# Minibinder design against the mercuric resistance operon regulatory protein

The target is the bacterial mercuric resistance operon regulatory protein, a mercury-responsive transcriptional regulator.

Target sequence: MSTLTIGQVARRVGIGIETIRFYERKGLIEEPPRRESGYRQYGEGDIERLVFIQHAKTLGFSLKEINELLSIRSRPDANSREIKEIASAKLADIDNKINLLKRMQQTLKKLVDQCPGDGPTCECPILEAMEMDDNGGVKMSD

Starting binder, 71 residues: GSEIEEFFELLPGFPPEFVEKVRREIEDSDDGGGGSAEDLFDAFMAFADDNDDDDDLALDFIIAYEEMRND

The site on the target is mostly helical. It runs from Gly16, Ile17, Glu18 and Thr19, around the start of a helix, to the aromatic Phe22 and Tyr23 and the basic Arg21, Arg25 and Lys26. Lys57, Ser62 and Leu63 complete the surface. The binder faces it with helices 3 and 4 and the loop between them.

All structures, and all judgments of whether binding rises, falls or holds, are computed rather than measured. Each variant is made from and compared with the parent sequence, the best design up to that point.

## 1. M45F + D52G + I63Q

In the starting binder, Met45 grazes target Glu18, Phe22 and Arg25, Asp52 forms a salt bridge with target Lys26, and Ile63 rests against target Lys57. The variant is computed to be unfavorable.

Phe45 settles against target Arg21, Phe22 and Arg25, and binder Asp42 gains a salt bridge to that Arg21. However, Gly52 loses its ion pair and Gln63 only brushes target Thr19 and Tyr23. These losses may outweigh the added packing.

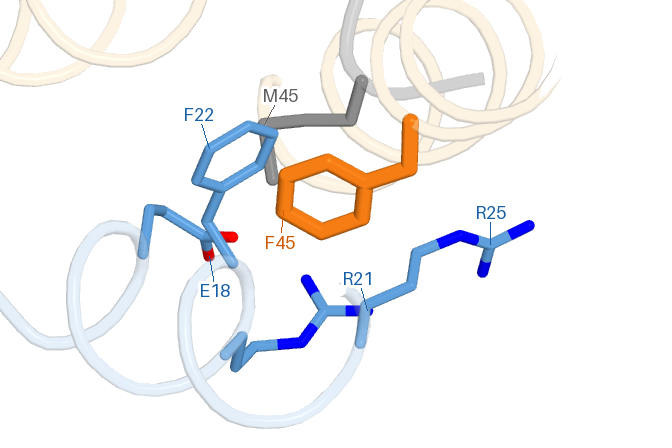
M45F, with the old side chain in gray, the new one in orange, and target Glu18, Arg21, Phe22 and Arg25 in blue. Only one of the repeated predictions is pictured each time, with dashes for its possible hydrogen bonds; the discussion ignores those that don't recur across predictions.

## 2. D28E + F41A + D52G

Binder Asp28, in helix 2, has no lasting target contact, while Phe41 lies against target Glu18 and Asp52 pairs with target Lys26. This combination is computed to be strongly unfavorable.

Ala41 still reaches target Glu18, but neither Glu28 nor Gly52 engages the target. Removing both a large ring and a salt bridge plausibly accounts for the drop.

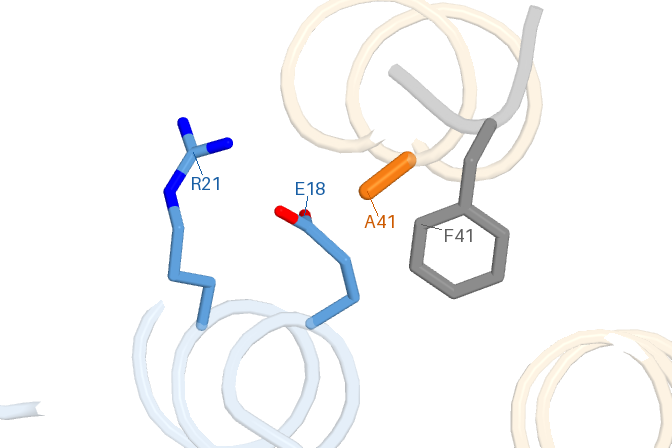
F41A near target Glu18 and Arg21, with the old binder laid onto the new pose.

## 3. M45F + N51Q

Binder Met45 lightly touches target Glu18, Phe22 and Arg25, and the loop residue Asn51 just reaches target Lys26. Together the edits are computed to be unfavorable.

Phe45 contacts target Arg21 and Phe22, while Gln51 has no steady partner. Elsewhere, binder Asp49, Asp52 and Ile63 lose their hold on target Arg25, Lys26 and Lys57, respectively, suggesting a disturbance that spreads beyond the edited positions.

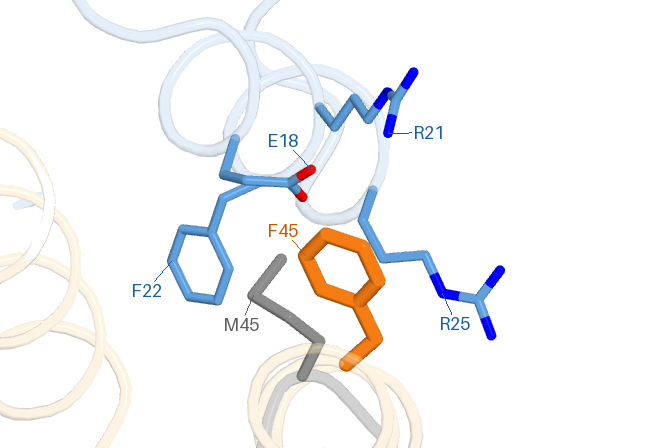
M45F beside target Glu18, Arg21, Phe22 and Arg25.

## 4. A48Q + D60A

The backbone of binder Ala48 hydrogen-bonds to target Lys26, and Asp60 in helix 4 forms a salt bridge with target Lys57. Replacing both is computed to be unfavorable.

Gln48 only skims target Phe22 and Lys26. Ala60 makes no stable contact, and binder Ile63 also slips from target Lys57. A looser grip on both lysines is the likely cost.

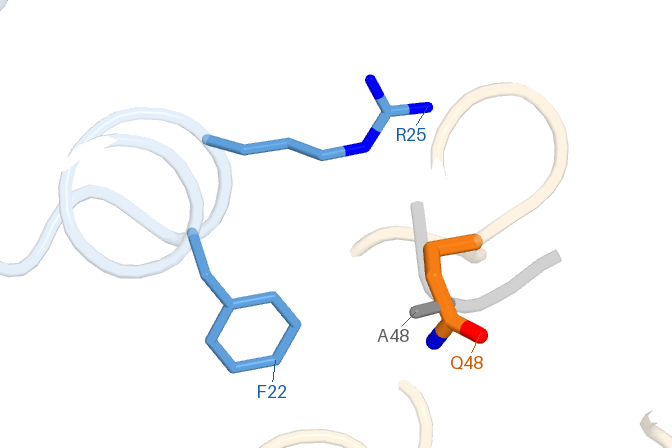
A48Q with target Phe22 and Arg25.

## 5. A48N + D55L + A58L

Binder Ala48 and Asp55 hold target Lys26, through a backbone hydrogen bond and a salt bridge respectively, and Ala58 sits against target Phe22. The result is computed to be strongly unfavorable.

The binder cannot be placed reliably, so its new contacts are unknown. Leucine cannot replace the aspartate's charge, and larger side chains may not fit where the alanines approach the target.

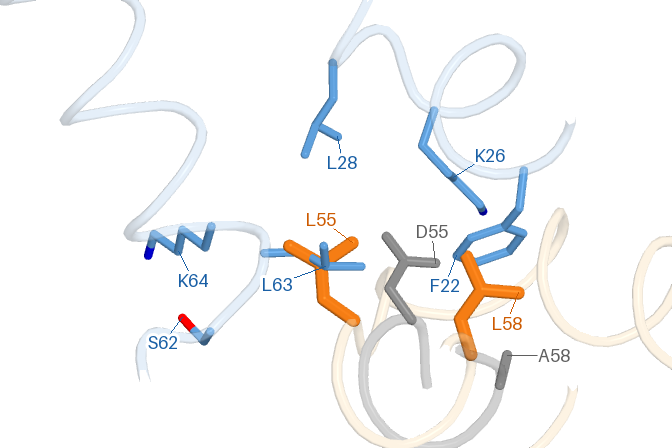
D55L + A58L laid onto the earlier design's pose, near target Phe22, Lys26 and Leu63.

## 6. N51W + D55M

Both binder positions face target Lys26: Asn51 brushes it, while Asp55 lies along it and pairs with its charge. These edits are computed to be highly unfavorable.

No dependable binding arrangement emerges. Bulky, largely nonpolar side chains probably make poor partners for the lysine's charged tip, though neither edit is tested alone.

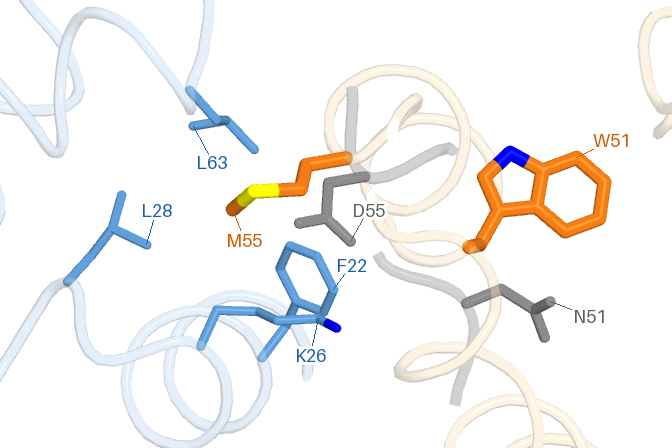
D55M + N51W with target Phe22, Lys26, Leu28 and Leu63.

## 7. A37I + E38S + M45F

These edits all fall in binder helix 3. Ala37 and Glu38 have no steady target contact, and Met45 grazes target Glu18, Phe22 and Arg25. The variant is computed to be favorable and becomes the parent sequence.

Phe45 lies against target Arg21, Phe22 and Arg25, where a flat ring can suit both an aromatic neighbor and arginine side chains. Binder Asp42 gains a salt bridge to target Arg21 and Ile62 reaches target Thr19, although Ile63 loosens from target Lys57. Ile37 and Ser38 stay off the target. Because M45F also appears in variants 1 and 3, its companions evidently matter, and the credit belongs to the whole set.

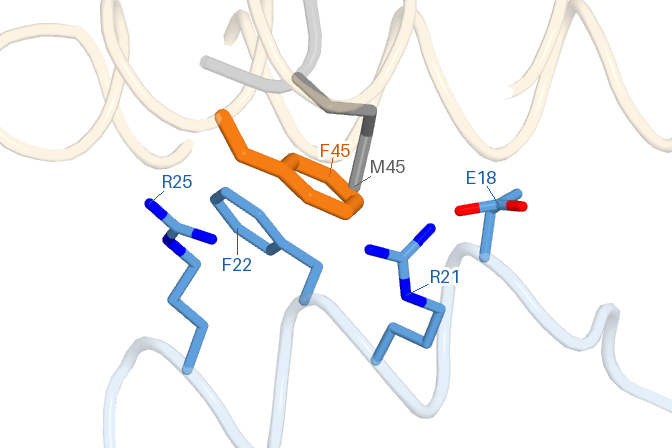
M45F among target Glu18, Arg21, Phe22 and Arg25.

## 8. D49Y + L59V + D60K

Binder Asp49 and Asp60 form salt bridges with target Arg25 and Lys57, respectively. Leu59 nestles among target Phe22, Tyr23, Lys57 and Leu63. Changing all three is computed to be strongly unfavorable.

The binder's placement becomes uncertain. Likely causes are the missing acids, repulsion between Lys60 and target Lys57, and a valine too short to fill the leucine's space.

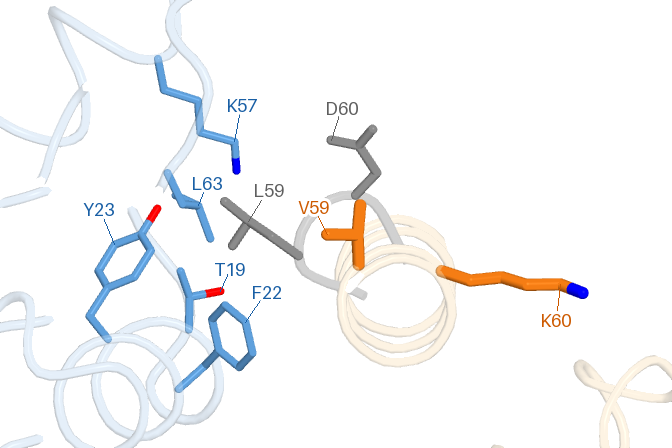
L59V + D60K with target Thr19, Phe22, Tyr23, Lys57 and Leu63.

## 9. F45G + A46L + D55A

In the parent sequence, Phe45 covers target Arg21, Phe22 and Arg25, Ala46 just reaches that Arg25, and Asp55 pairs with target Lys26. The set is computed to be very unfavorable.

All three new residues make only glancing contact. Binder Asp52 also loses its salt bridge to target Lys26, and Ile62 its packing with target Thr19. The missing ring and charge probably both hurt, and glycine may also weaken helix 3.

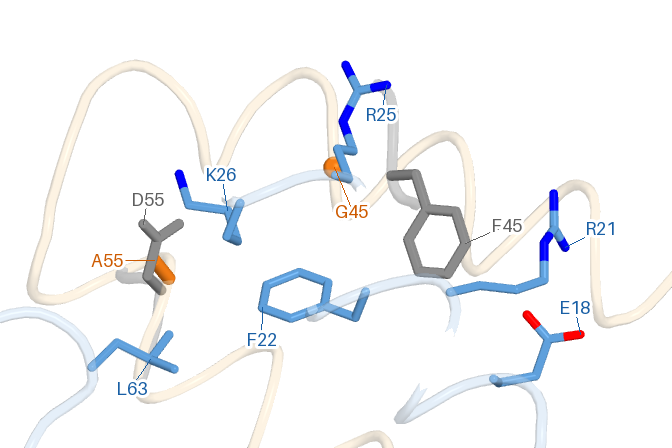
F45G + D55A near target Arg21, Phe22, Arg25 and Lys26.

## 10. F45A + D49Y + I62Y

Binder Phe45 rests on target Arg21, Phe22 and Arg25, Asp49 pairs with that Arg25, and Ile62 lies against target Glu18, Thr19 and Phe22. This variant is computed to be strongly unfavorable.

The modelled complex is too uncertain to read contacts from. Alanine may leave a gap on one side of target Phe22 while Tyr62 crowds another, and Tyr49 offers no negative charge.

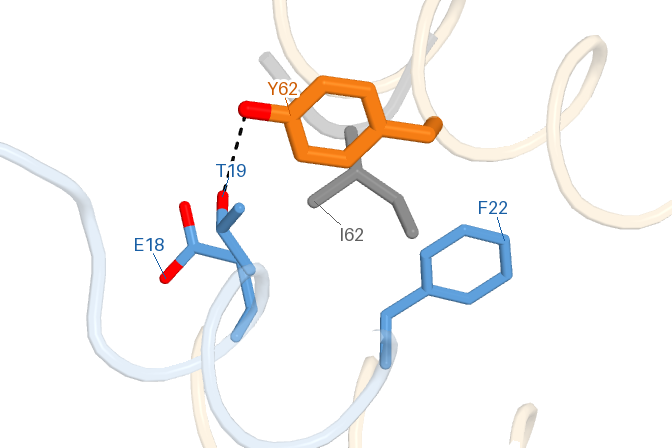
I62Y with target Glu18, Thr19 and Phe22.

## 11. V22F + I63Q

Binder Val22, in helix 2, has no regular target partner, and Ile63 lightly touches target Thr19 and Lys57. The pair of edits is computed to be unfavorable.

The binder's new Phe22 stays off the interface, and Gln63 skims target Thr19, Tyr23, Gln54 and Lys57. Binder Asp49 gains a salt bridge to target Lys26, but Ile62 loses its packing with target Thr19. These mixed changes do not single out a cause.

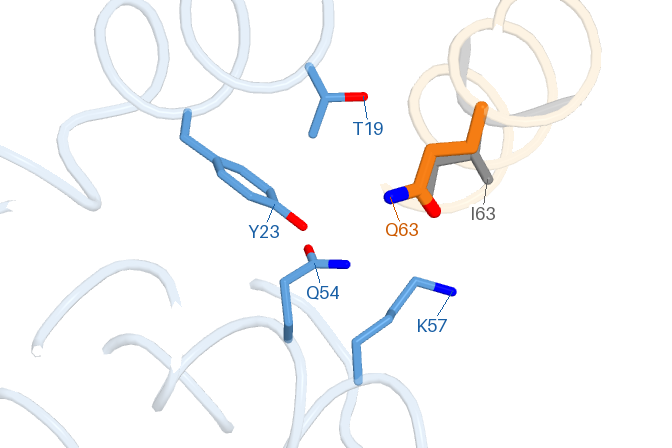
I63Q beside target Thr19, Tyr23, Gln54 and Lys57.

## 12. E25Y + D52E

Binder Glu25, in helix 2, makes no lasting target contact, while the loop residue Asp52 forms a salt bridge with target Lys26. The combination is computed to be favorable, and both edits join the parent sequence.

Tyr25 does not engage the target and Glu52 only brushes target Lys26, so their own contacts do not explain the gain. In this design binder Asp49 pairs with both target Arg25 and Lys26, which may make a salt bridge from position 52 dispensable.

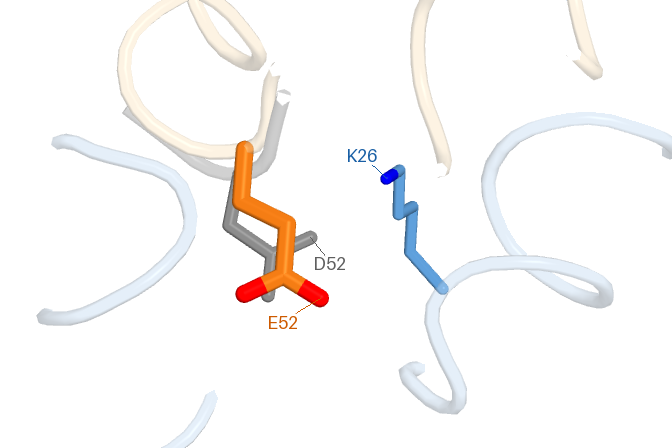
D52E next to target Lys26.

## 13. F45W + D49Y + D60E

Binder Phe45 lies on target Arg21, Phe22 and Arg25, Asp49 bridges target Arg25 and Lys26, and Asp60 pairs with target Lys57. The outcome is computed to be highly unfavorable.

Trp45 keeps the ring's partners and adds a hydrogen bond to target Glu18, and Glu60 retains its salt bridge. Tyr49, however, merely leans on target Arg25. Binder Asp42 also loses target Arg21, and Ala48 its packing with target Phe22. The lost ion pairs probably cost more than the hydrogen bond returns.

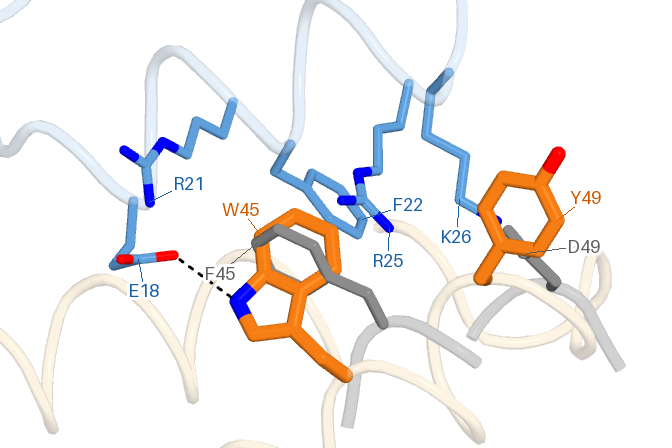
F45W + D49Y with target Glu18, Arg21, Phe22, Arg25 and Lys26.

## 14. G35A + R69M

Neither Gly35, in a binder loop, nor Arg69, in helix 4, touches the target consistently. The edits are computed to be roughly neutral and are not carried forward.

Ala35 and Met69 likewise stay out of the interface, which may be why they are tolerated.

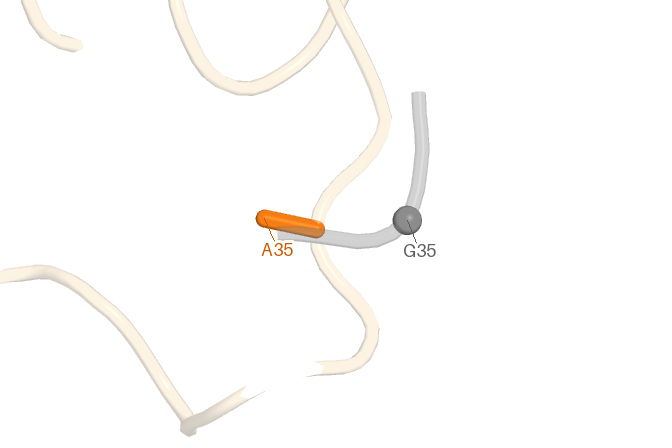
G35A, with no target residue close enough to be drawn.

## 15. G1S + P15M + I63Q

Binder Gly1 and Pro15 are loop residues without steady target contacts, and Ile63 grazes target Thr19 and Lys57. This set is computed to be strongly unfavorable.

Gln63 now rests against target Thr19, while Ser1 and Met15 remain unengaged. The contacts do not account for so large a drop. Replacing the proline could loosen the binder's own fold, but that is conjecture.

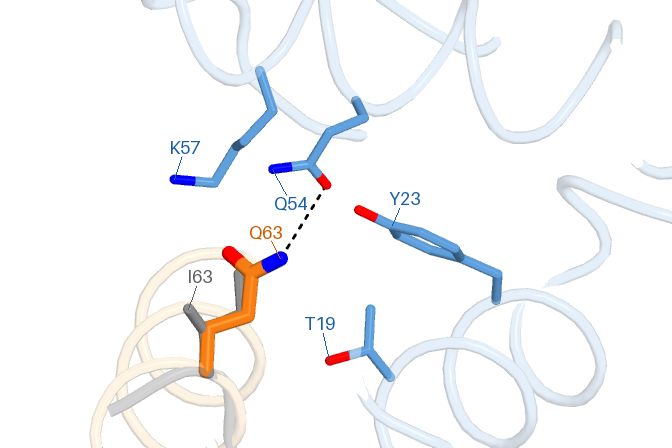
I63Q near target Thr19, Tyr23, Gln54 and Lys57.

## 16. V22F + D31G

Binder Val22 in helix 2 and Asp31 in a loop both lack a stable target partner. Binding is computed to be essentially unchanged, and the parent sequence stays as it is.

Neither new residue engages the target. Tolerance of V22F here hints that I63Q is the liability in variant 11, although the surrounding sequences differ.

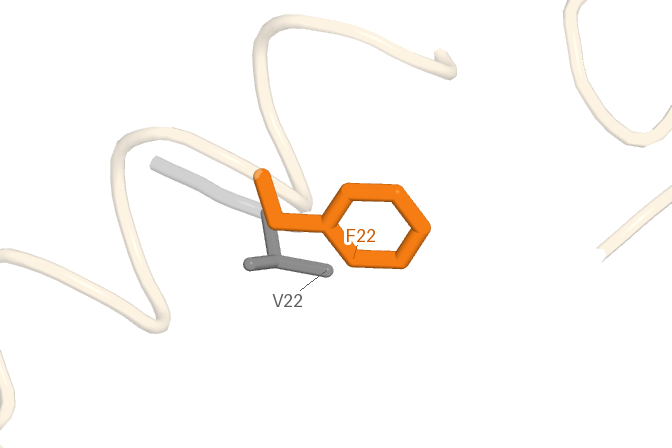
V22F, with no target residue near enough to show.

## 17. D55M + I62K

In binder helix 4, Asp55 pairs with target Lys26 and Ile62 sits against target Glu18, Thr19 and Phe22. Exchanging them is computed to be very unfavorable.

No trustworthy placement is found. Methionine cannot form the salt bridge, and lysine probably fits poorly where a branched hydrophobic side chain meets target Phe22, even with target Glu18 nearby.

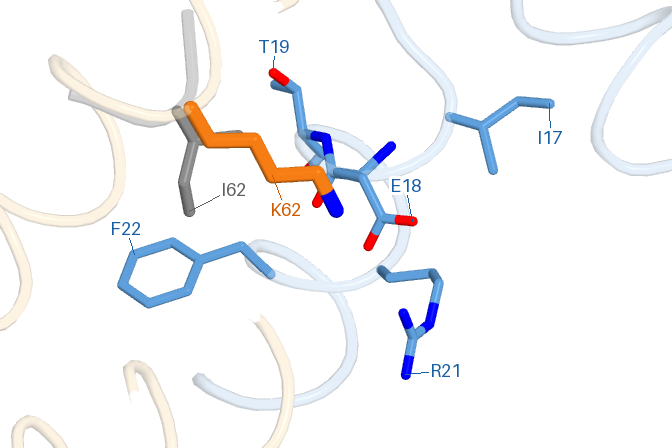
I62K laid onto the earlier design's pose, near target Glu18, Thr19 and Phe22.

## 18. D56E + L59I

Binder Asp56 touches target Ser62 and hydrogen-bonds to the backbone of target Leu63. Leu59 sits among target Phe22, Tyr23, Lys57 and Leu63. These conservative edits are computed to be unfavorable.

Glu56 keeps the hydrogen bond and adds packing with target Leu63, while Ile59 keeps the leucine's partners and adds target Thr19. No lost contact explains the result, but the longer acid or isoleucine's earlier branching may fit less comfortably.

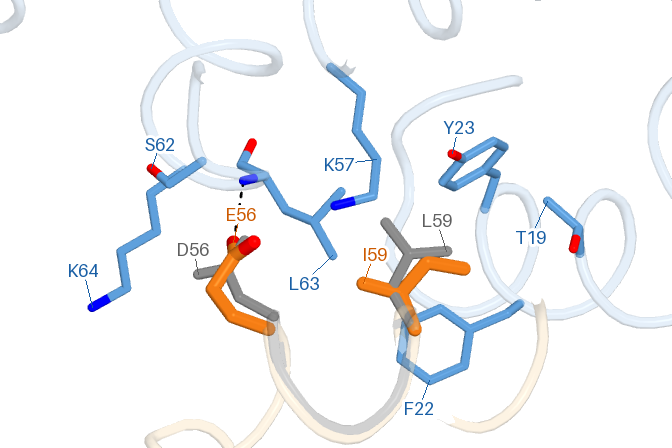
L59I + D56E with target Thr19, Phe22, Tyr23, Lys57, Ser62 and Leu63.

## The final design and what the target favors

The best design is variant 12, which carries E25Y + A37I + E38S + M45F + D52E and is computed to be far more favorable than the start, with a confidently predicted interface.

Final sequence: GSEIEEFFELLPGFPPEFVEKVRRYIEDSDDGGGGSISDLFDAFFAFADDNEDDDDLALDFIIAYEEMRND

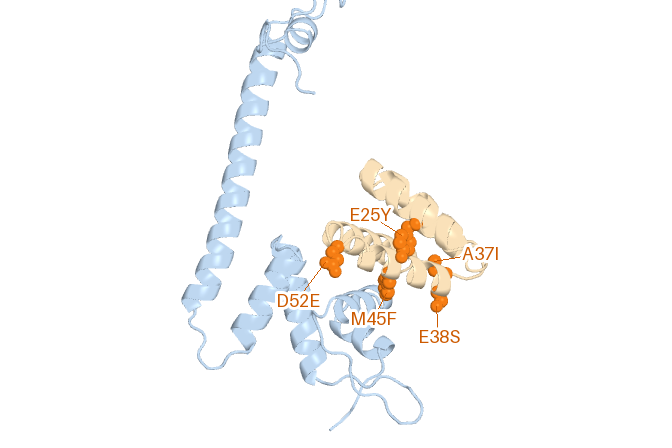
The whole final complex, with the target in pale blue, the binder in pale orange, and side chains that differ from the start as orange spheres.

The predictions favor a hydrophobic center around target Phe22. On the binder, that means phenylalanine at 45, small alanines at 48 and 58, leucine at 59 and isoleucine at 62, with Phe41 alongside against target Glu18.

Around this center they favor acids. Binder Asp42 pairs with target Arg21, Asp49 with target Arg25 and Lys26, Asp55 with target Lys26, and Asp60 with target Lys57. Binder Asp56 hydrogen-bonds to the backbone of target Leu63, and Glu66 to the backbone of target Ile17, Glu18 and Thr19, as suits a carboxylate at the start of a helix. Asp42 and Glu66 are never edited, so their roles rest on modelled contacts alone.

Every variant combines edits, so advice on single positions is an inference. The predictions argue against removing the binder's acids at 49, 55 or 60, shrinking the rings at 41 or 45, enlarging the alanines at 48 or 58, and placing tyrosine or lysine at 62. Glycine at 52, valine or isoleucine at 59, and glutamine at 63 also occur only in unfavorable variants. Overall, they favor close nonpolar packing on target Phe22, with a carboxylate for each surrounding arginine and lysine.